Target, the archaeal DNA-binding protein Maeo_0998: MDIEEIKRQKMMELQQQQAQGAPNPEEIQQQQEQERAAYEAQKKQIMKKILSEEARHRLSNIKMVKPEFAEQVEMQLIQLAQSGRLPIPVSDEYFKTLLDQLYTMGSAKKKRDIKFVRK

Binder at the outset, a nanobody: QVQLQESGGGLEQPGGSLRLSCATSGVIFNVYQKGWYRQAPGKQRELVATFIGKDLIYYADFVEGRFTISRDNAKNTVYLQMNGLRPEDTAVYYCHALELLPGMSGYRDYWGQGTQVTVSS

In silico complex, binder last:
Amino acid sequence: MDIEEIKRQKMMELQQQQAQGAPNPEEIQQQQEQERAAYEAQKKQIMKKILSEEARHRLSNIKMVKPEFAEQVEMQLIQLAQSGRLPIPVSDEYFKTLLDQLYTMGSAKKKRDIKFVRK
Amino acid sequence: QVQLQESGGGLEQPGGSLRLSCATSGVIFNVYQKGWYRQAPGKQRELVATFIGKDLIYYADFVEGRFTISRDNAKNTVYLQMNGLRPEDTAVYYCHALELLPGMSGYRDYWGQGTQVTVSS
């Protein structure tokens, strides 16, 4: 297959997309919102399997304050769980220790002495 | 360049004791777990005991208070004191470290070559 054949195939695909009615912006936004809601529900069920109740409560509080950080934490937990590296169910003490270390790493650009201080 | 080196395995009688050592050469920057796994023939590798972060310690349920993990930070060495050994403890014991990668982009495992522990039946 040569480069000119690839170009022709791609041009044909683009012409077909232009001939088909694209969803309007409202329809795209609604579909994206539904996909996001399903994704969040799936993560919540996974977290119920991984984390102790107390650790889940802590995660919920973090989501309210730092949602982007909470998302990164959830992804890290899923990776560790899939590899068999987590002592499931993850205790709140284990989870606090992970958060402290991840928070320090996530603030490498501009370090602040902000800690999750307990006891 | 990072190497974990186990020692202290061997043959023991039921109820006996062994002390495993793991020295680390090189630098691991964001260590989250450092401790011991084991693998018996035909079984999956399983966590035995580990330090988590600075001072938290985890023991698997099957340890039942018989093993104690400790460390000497000056020597970059972690230990597993194994008391009350049972035939079920027969396995290759691996030193393990888990590094969290920058930008929360994942993790990296480091494994030693393993040391055989055999408890006669």

Structures and binding effects alike are computed here, not measured, and could be wrong. Nanobody residues are numbered sequentially along the chain, not by an antibody scheme.

The site on the target consists of two helical stretches, F69 to S83 and E93 to M105, and the loop residues G84, R85 and P87. Its surface is largely apolar (F69, V73, L80, L98, L102, M105), with polar groups among the greasy ones and a positive charge at R85. All three CDRs of the starting nanobody reach it. In CDR1, the backbones of N30 and V31 hydrogen-bond to target Q101, while the side chains of Y32 and Q33 engage the second helix. In CDR2, I52 and L56 lie against target Y94, and Y58 covers P87. In CDR3, L98, L100, M104 and Y107 contact apolar parts of both helices, and D109 forms a salt bridge with R85.

## Step 1: M104F

Our model estimates that M104F does not change binding. M104, in CDR3 of the nanobody, rests against target F69, Q72 and L102. The phenylalanine keeps all three contacts and adds V73. Both side chains are large and apolar, which probably explains why this greasy patch accepts either. The running best stays as it was, with M104.

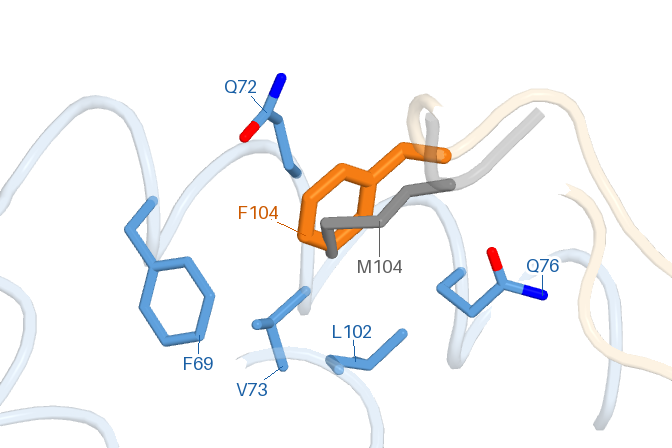
Nanobody mutation M104F beside target F69, Q72, V73 and L102, with the old side chain in gray, the new one in orange and the target's residues in blue. Here and below, any dashes link polar atoms that lie close in one sampled model; the text counts only contacts that most of the models share.

## Step 2: V31I

Computed V31I vs. the running best: flat for predicted binding. V31 sits in CDR1, and its recorded contact is a hydrogen bond from its backbone to target Q101. Isoleucine retains that bond. Since the side chain makes no listed contact before or after, one extra carbon plausibly matters little. The mutation is not carried forward.

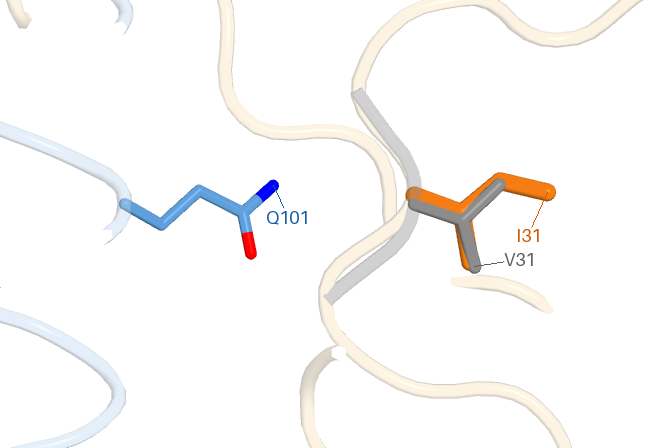
Nanobody mutation V31I near target Q101.

## Step 3: Y32K + L56F + Y58F

Predicted binding affinity following Y32K + L56F + Y58F turns out far lower. In the running best, the Y32 side chain (CDR1) hydrogen-bonds to the backbone of target Y94 and L98 and lies against Y94, T97, L98 and Q101. L56 (CDR2) touches E93 and Y94, and Y58 (CDR2) touches P87. The model gives no reliable placement for the variant, so its new contacts cannot be read. Lysine puts a charge where an aromatic ring met a mostly apolar surface, a likely handicap, but the three mutations are not separated here. The running best is retained.

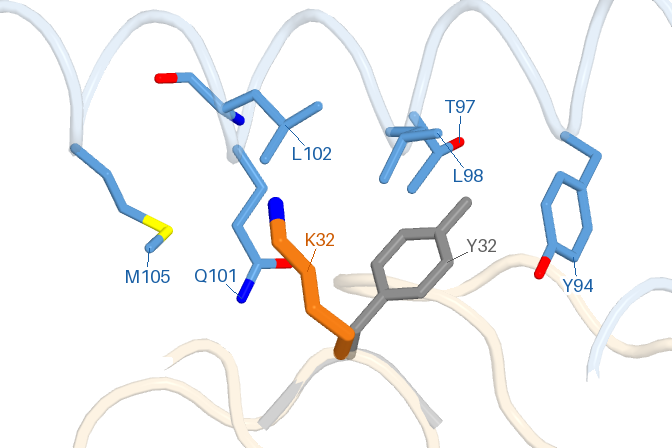
Nanobody mutation Y32K, laid onto the earlier design's pose, near target Y94, T97, L98 and Q101.

## Step 4: D109R

For the D109R variant, the predicted strength of binding shrinks greatly. D109, in CDR3, forms a salt bridge with target R85. Arginine reverses the charge, so two positive groups would face each other if the pose were kept. That repulsion is a reasonable explanation for the loss, although the variant's own pose is too uncertain to show it. D109 remains in the running best.

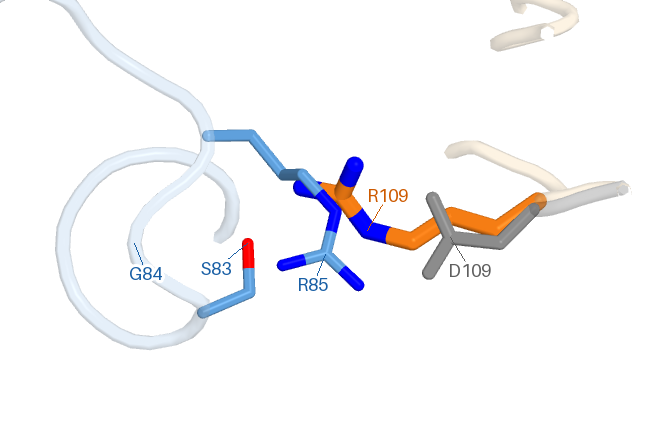
Nanobody mutation D109R, laid onto the earlier design's pose, near target S83, G84 and R85.

## Step 5: L98Q

Computationally, the binder carrying L98Q binds far less favorably than the running best. The nanobody's L98, in CDR3, contacts target L80 and R85. Glutamine is of similar length but polar, and it probably pays a cost for leaving water to sit against L80. No dependable pose is available to show which contacts survive. The running best keeps L98.

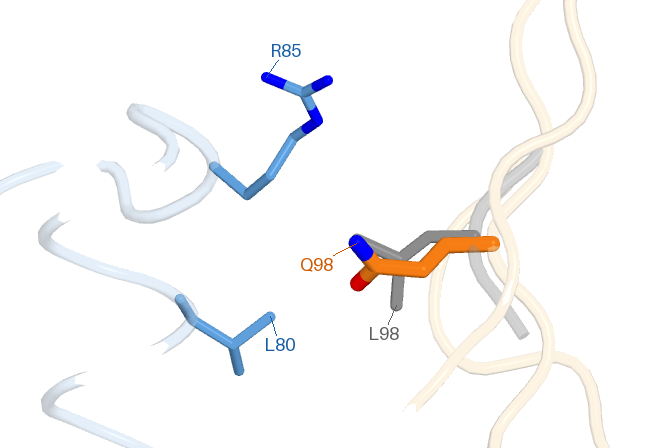
Nanobody mutation L98Q, laid onto the earlier design's pose, near target L80 and R85.

## Step 6: L56F

Our model estimates that L56F diminishes binding, a plain loss rather than a large one. L56, in CDR2, lies against target E93 and Y94. Phenylalanine is also apolar but bulkier, so a lack of room is one possible cause. The modelled interface is too uncertain to confirm it. The same mutation was part of step 3, where it may have contributed to the larger loss. L56 stays.

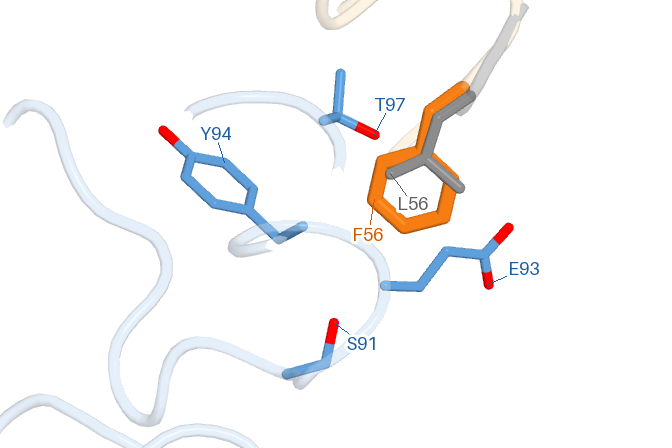
Nanobody mutation L56F near target S91, E93, Y94 and T97.

## Step 7: N30Q + Y58R + D109S

Computed N30Q + Y58R + D109S vs. the running best: strongly negative for predicted binding. N30 (CDR1) hydrogen-bonds through its backbone to target Q101 and touches M105, Y58 (CDR2) covers P87, and D109 (CDR3) pairs with R85. Serine has no charge with which to replace that salt bridge, which may account for part of the loss. The shares of N30Q and Y58R remain unknown, and the variant's contacts are unresolved. None of the three mutations is kept.

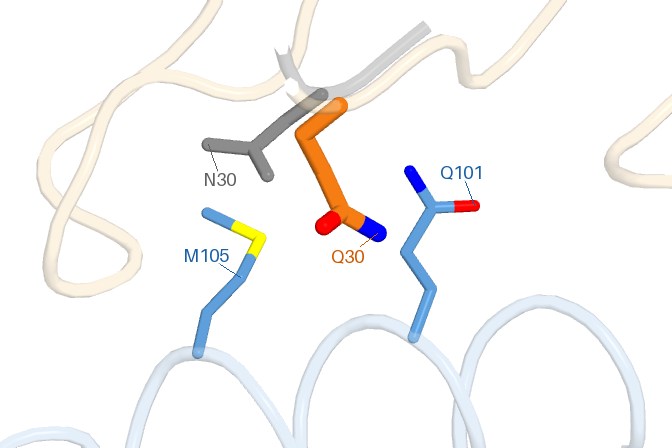
Nanobody mutation N30Q, laid onto the earlier design's pose, near target Q101 and M105.

## Step 8: L100V

Predicted binding affinity following L100V turns out far lower. L100, in CDR3, contacts target Q101, L102 and M105 on the second helix. Valine preserves the apolar character but is shorter, so it may fill this contact less completely. The model does not settle on an interface for the variant, which leaves that explanation untested. L100 is retained.

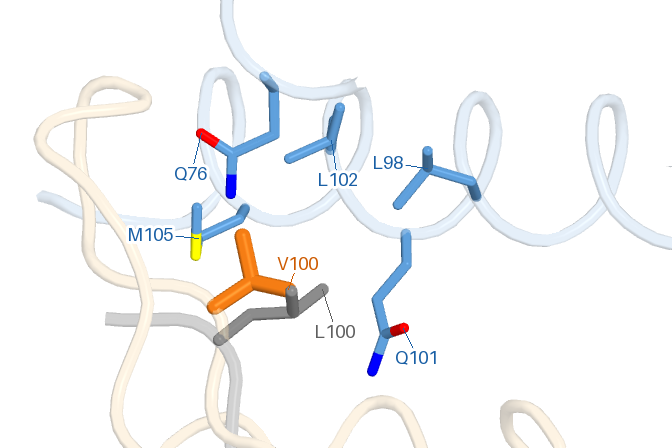
Nanobody mutation L100V near target L98, Q101, L102 and M105.

## Step 9: Y107F

For the Y107F variant, the predicted strength of binding grows. Y107, in CDR3, rests against target L80 and S83 and hydrogen-bonds to S83. Phenylalanine lacks the hydroxyl and gives up that bond, yet it keeps both packing contacts and adds Q79 and R85. The ring thus appears to matter more than the hydroxyl, whose hydrogen bond may not repay the cost of burying a polar group. Y107F is carried forward, and the running best now has F107.

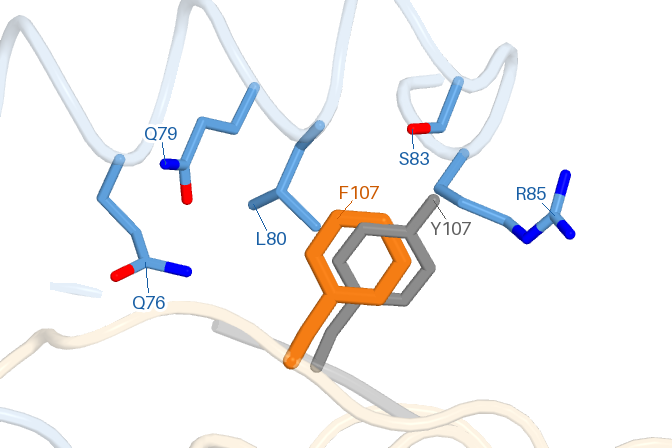
Nanobody mutation Y107F near target Q79, L80, S83 and R85.

## Step 10: L56I + L98M + F107W

Computationally, the binder carrying L56I + L98M + F107W binds far less favorably than the running best. I56 (CDR2) still touches target E93 but loses Y94. M98 (CDR3) keeps L80 and R85. W107 (CDR3) keeps Q79, L80 and S83 but loses R85. These modest contact losses hardly account for so large a drop. Changes in side-chain shape may fit poorly, but the trio does not reveal which mutation is at fault. The running best is unchanged.

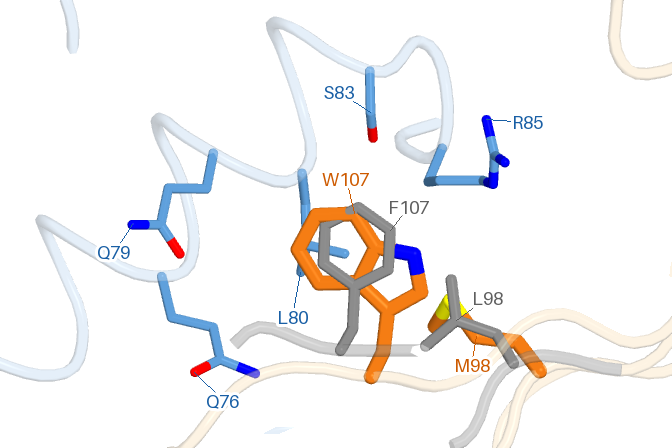
Nanobody mutations F107W and L98M near target Q79, L80, S83 and R85.

## Step 11: V31L + Y32L + S105P

Our model estimates that V31L + Y32L + S105P greatly diminishes binding. In CDR1, V31 hydrogen-bonds through its backbone to target Q101, while the Y32 side chain now bonds to the backbone of Y94 alone and lies against Y94, T97, L98 and Q101. S105, in CDR3, only grazes Q76. Proline restricts the backbone and could disturb the loop, but the variant's pose is unreliable and the three effects are entangled. All three mutations are set aside.

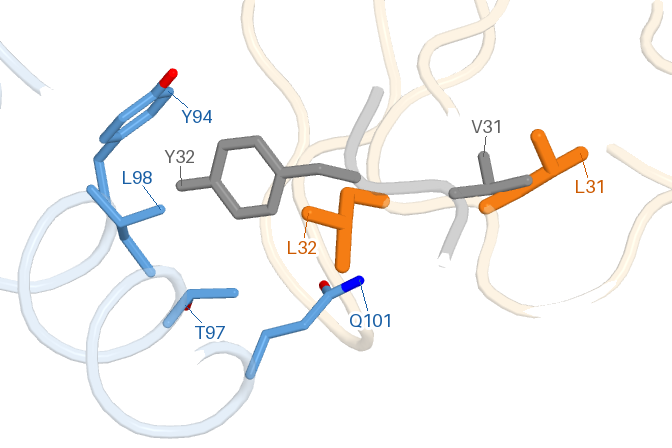
Nanobody mutations Y32L and V31L, laid onto the earlier design's pose, near target Y94, T97, L98 and Q101.

## Step 12: Y32L

Computed Y32L vs. the running best: positive for predicted binding. L32 gives up the side-chain hydrogen bond to the backbone of target Y94 and the contact with T97, but still lies against Y94, L98 and Q101. Elsewhere, D109 gains packing on R85 and L100 loses M105. An apolar side chain appears to suit this patch well enough to outweigh the lost bond. The result also suggests that the drop in step 11 comes from V31L, S105P or the combination, not from Y32L by itself. L32 joins F107 in the running best.

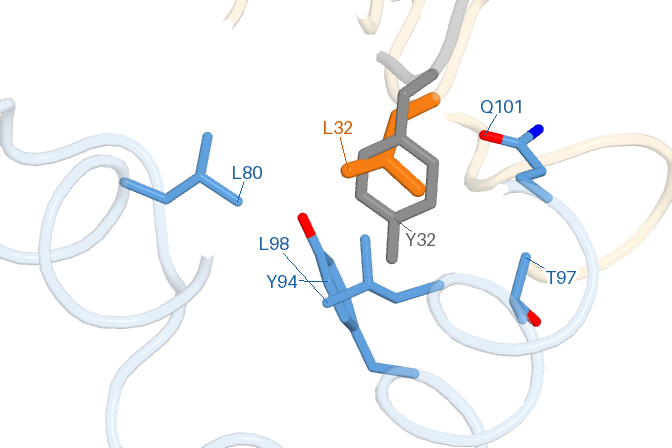
Nanobody mutation Y32L near target Y94, T97, L98 and Q101.

## Step 13: L100E

Predicted binding affinity following L100E turns out far lower. In the running best, L100 (CDR3) packs against target L98 and Q101. E100 makes only marginal contact with L98, Q101, L102 and M105. Nearby, the nanobody's L98 loses target L80, the G106 backbone loses its hydrogen bond to Q76, and F107 loses Q79. A negative charge is probably costly to bury on this greasy surface. L100 stays in place.

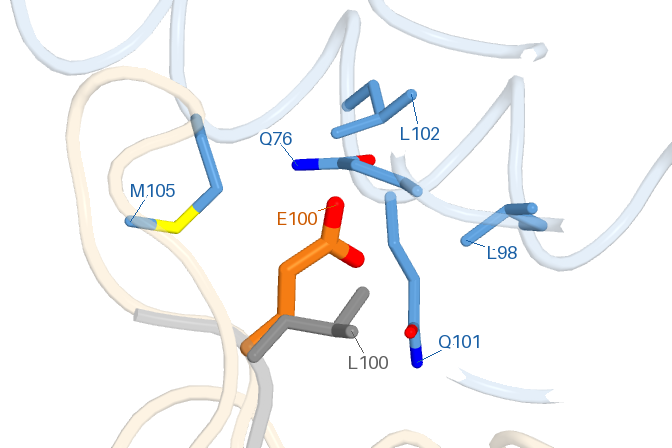
Nanobody mutation L100E near target L98, Q101, L102 and M105.

## Step 14: M104F

For the M104F variant, now built on L32 and F107, the predicted strength of binding persists. F104 again keeps target F69, Q72 and L102 and adds V73. L100 gains L102, while the G106 backbone loses its hydrogen bond to Q76. These gains and losses may roughly cancel, and the outcome matches step 1. The running best still carries M104.

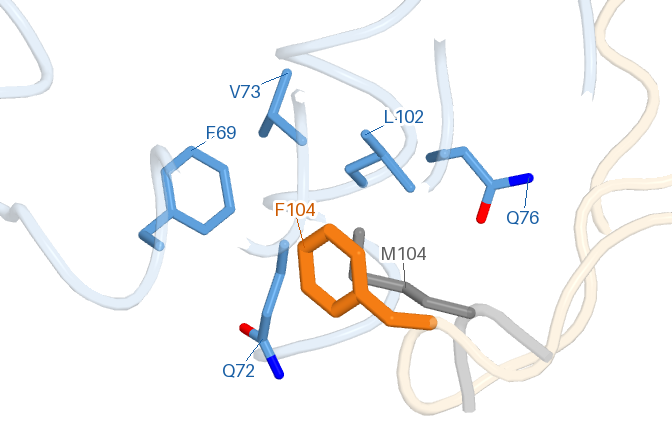
Nanobody mutation M104F, in the background with L32 and F107, near target F69, Q72, V73 and L102.

## Step 15: L32F + I52V + M104F

Computationally, the binder carrying L32F + I52V + M104F binds more favorably than the running best. F32 (CDR1) keeps target Y94, L98 and Q101 and regains T97. V52 (CDR2) retains Y94 and T97, and F104 (CDR3) adds V73. The N30 backbone now bonds to Q101, L56 touches Y94 and L100 reaches L102, while the G106 bond to Q76 and the D109 packing on R85 disappear. The broader contact of the F32 ring may help. M104F alone is flat twice, but the trio does not isolate the source of the gain. All three mutations are carried forward.

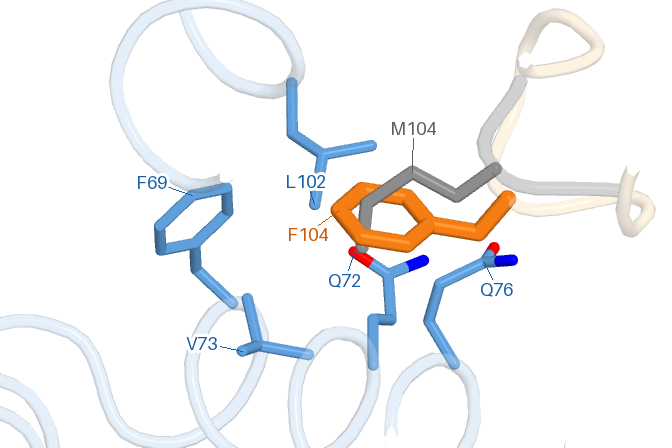
Nanobody mutation M104F, made together with L32F and I52V, near target F69, Q72, V73 and L102.

## Step 16: N30T + V52L + F104M

Our model estimates that N30T + V52L + F104M greatly diminishes binding. T30 (CDR1) still touches target M105 but loses its backbone hydrogen bond to Q101. L52 (CDR2) keeps Y94 but loses T97, M104 (CDR3) loses V73, and L56 loses Y94. The combined loss of contacts is consistent with the drop. Phenylalanine and methionine at 104 are interchangeable in the earlier single tests, so suspicion falls more on the other two mutations, without proof. The running best stands.

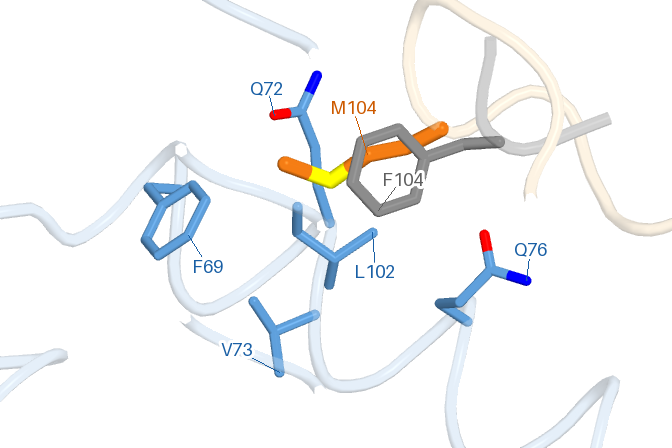
Nanobody mutation F104M near target F69, Q72, V73 and L102.

## Step 17: Q33L

Computed Q33L vs. the running best: strongly negative for predicted binding. The Q33 side chain, in CDR1, hydrogen-bonds to target Y94. Leucine cannot form such a bond, and its loss is the likeliest reason for the drop, though the variant has no trustworthy pose to examine. Q33 is retained.

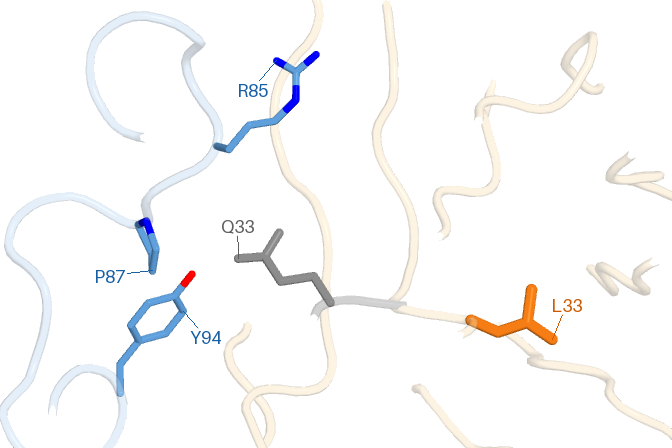
Nanobody mutation Q33L, laid onto the earlier design's pose, near target Y94, P87 and R85.

## The resulting design and what the target favors

The overall best is the design from step 15, which differs from the starting nanobody by Y32F + I52V + M104F + Y107F. Its predicted binding is far stronger than the start's.

Final nanobody: QVQLQESGGGLEQPGGSLRLSCATSGVIFNVFQKGWYRQAPGKQRELVATFVGKDLIYYADFVEGRFTISRDNAKNTVYLQMNGLRPEDTAVYYCHALELLPGFSGFRDYWGQGTQVTVSS

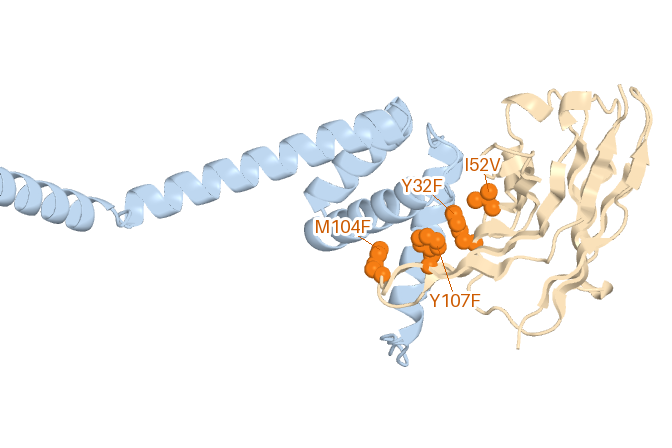
The whole final complex, with the target in pale blue, the nanobody in pale orange and the side chains changed from the start as orange spheres.

The predictions favor a binder that covers the two helices with well-fitted apolar side chains and keeps a few specific polar contacts at fixed points.

CDR3 supplies much of that cover. Position 100 needs leucine: shorter valine and charged glutamate are both predicted to be far worse. Position 98 also favors leucine over polar glutamine, while methionine there is tested only within a losing trio. Position 107 favors phenylalanine over tyrosine, and tryptophan remains unresolved for the same reason. Position 104 accepts methionine or phenylalanine equally well.

In CDR1, position 32 suits an apolar side chain. Leucine improves on tyrosine by itself, and phenylalanine belongs to the best design, though its separate contribution is unknown. Lysine appears only in a losing combination. In CDR2, leucine at 56 is preferred to phenylalanine, and valine at 52 is compatible with the best result without being proven better than isoleucine.

The polar contacts call for equal care. Q33 should keep its hydrogen bond to target Y94, and D109 its negative charge opposite R85. The backbone bonds of N30 and V31 to Q101 are worth preserving: isoleucine at 31 is harmless, but changes at 30 appear only in losing groups.

The main things to avoid are a positive charge facing R85, a charged or polar side chain against the greasy helix surface, and the assumption that every hydrogen bond is worth keeping. Those made by the tyrosines at 32 and 107 are predicted to be dispensable, whereas replacing Q33 is predicted to be very costly.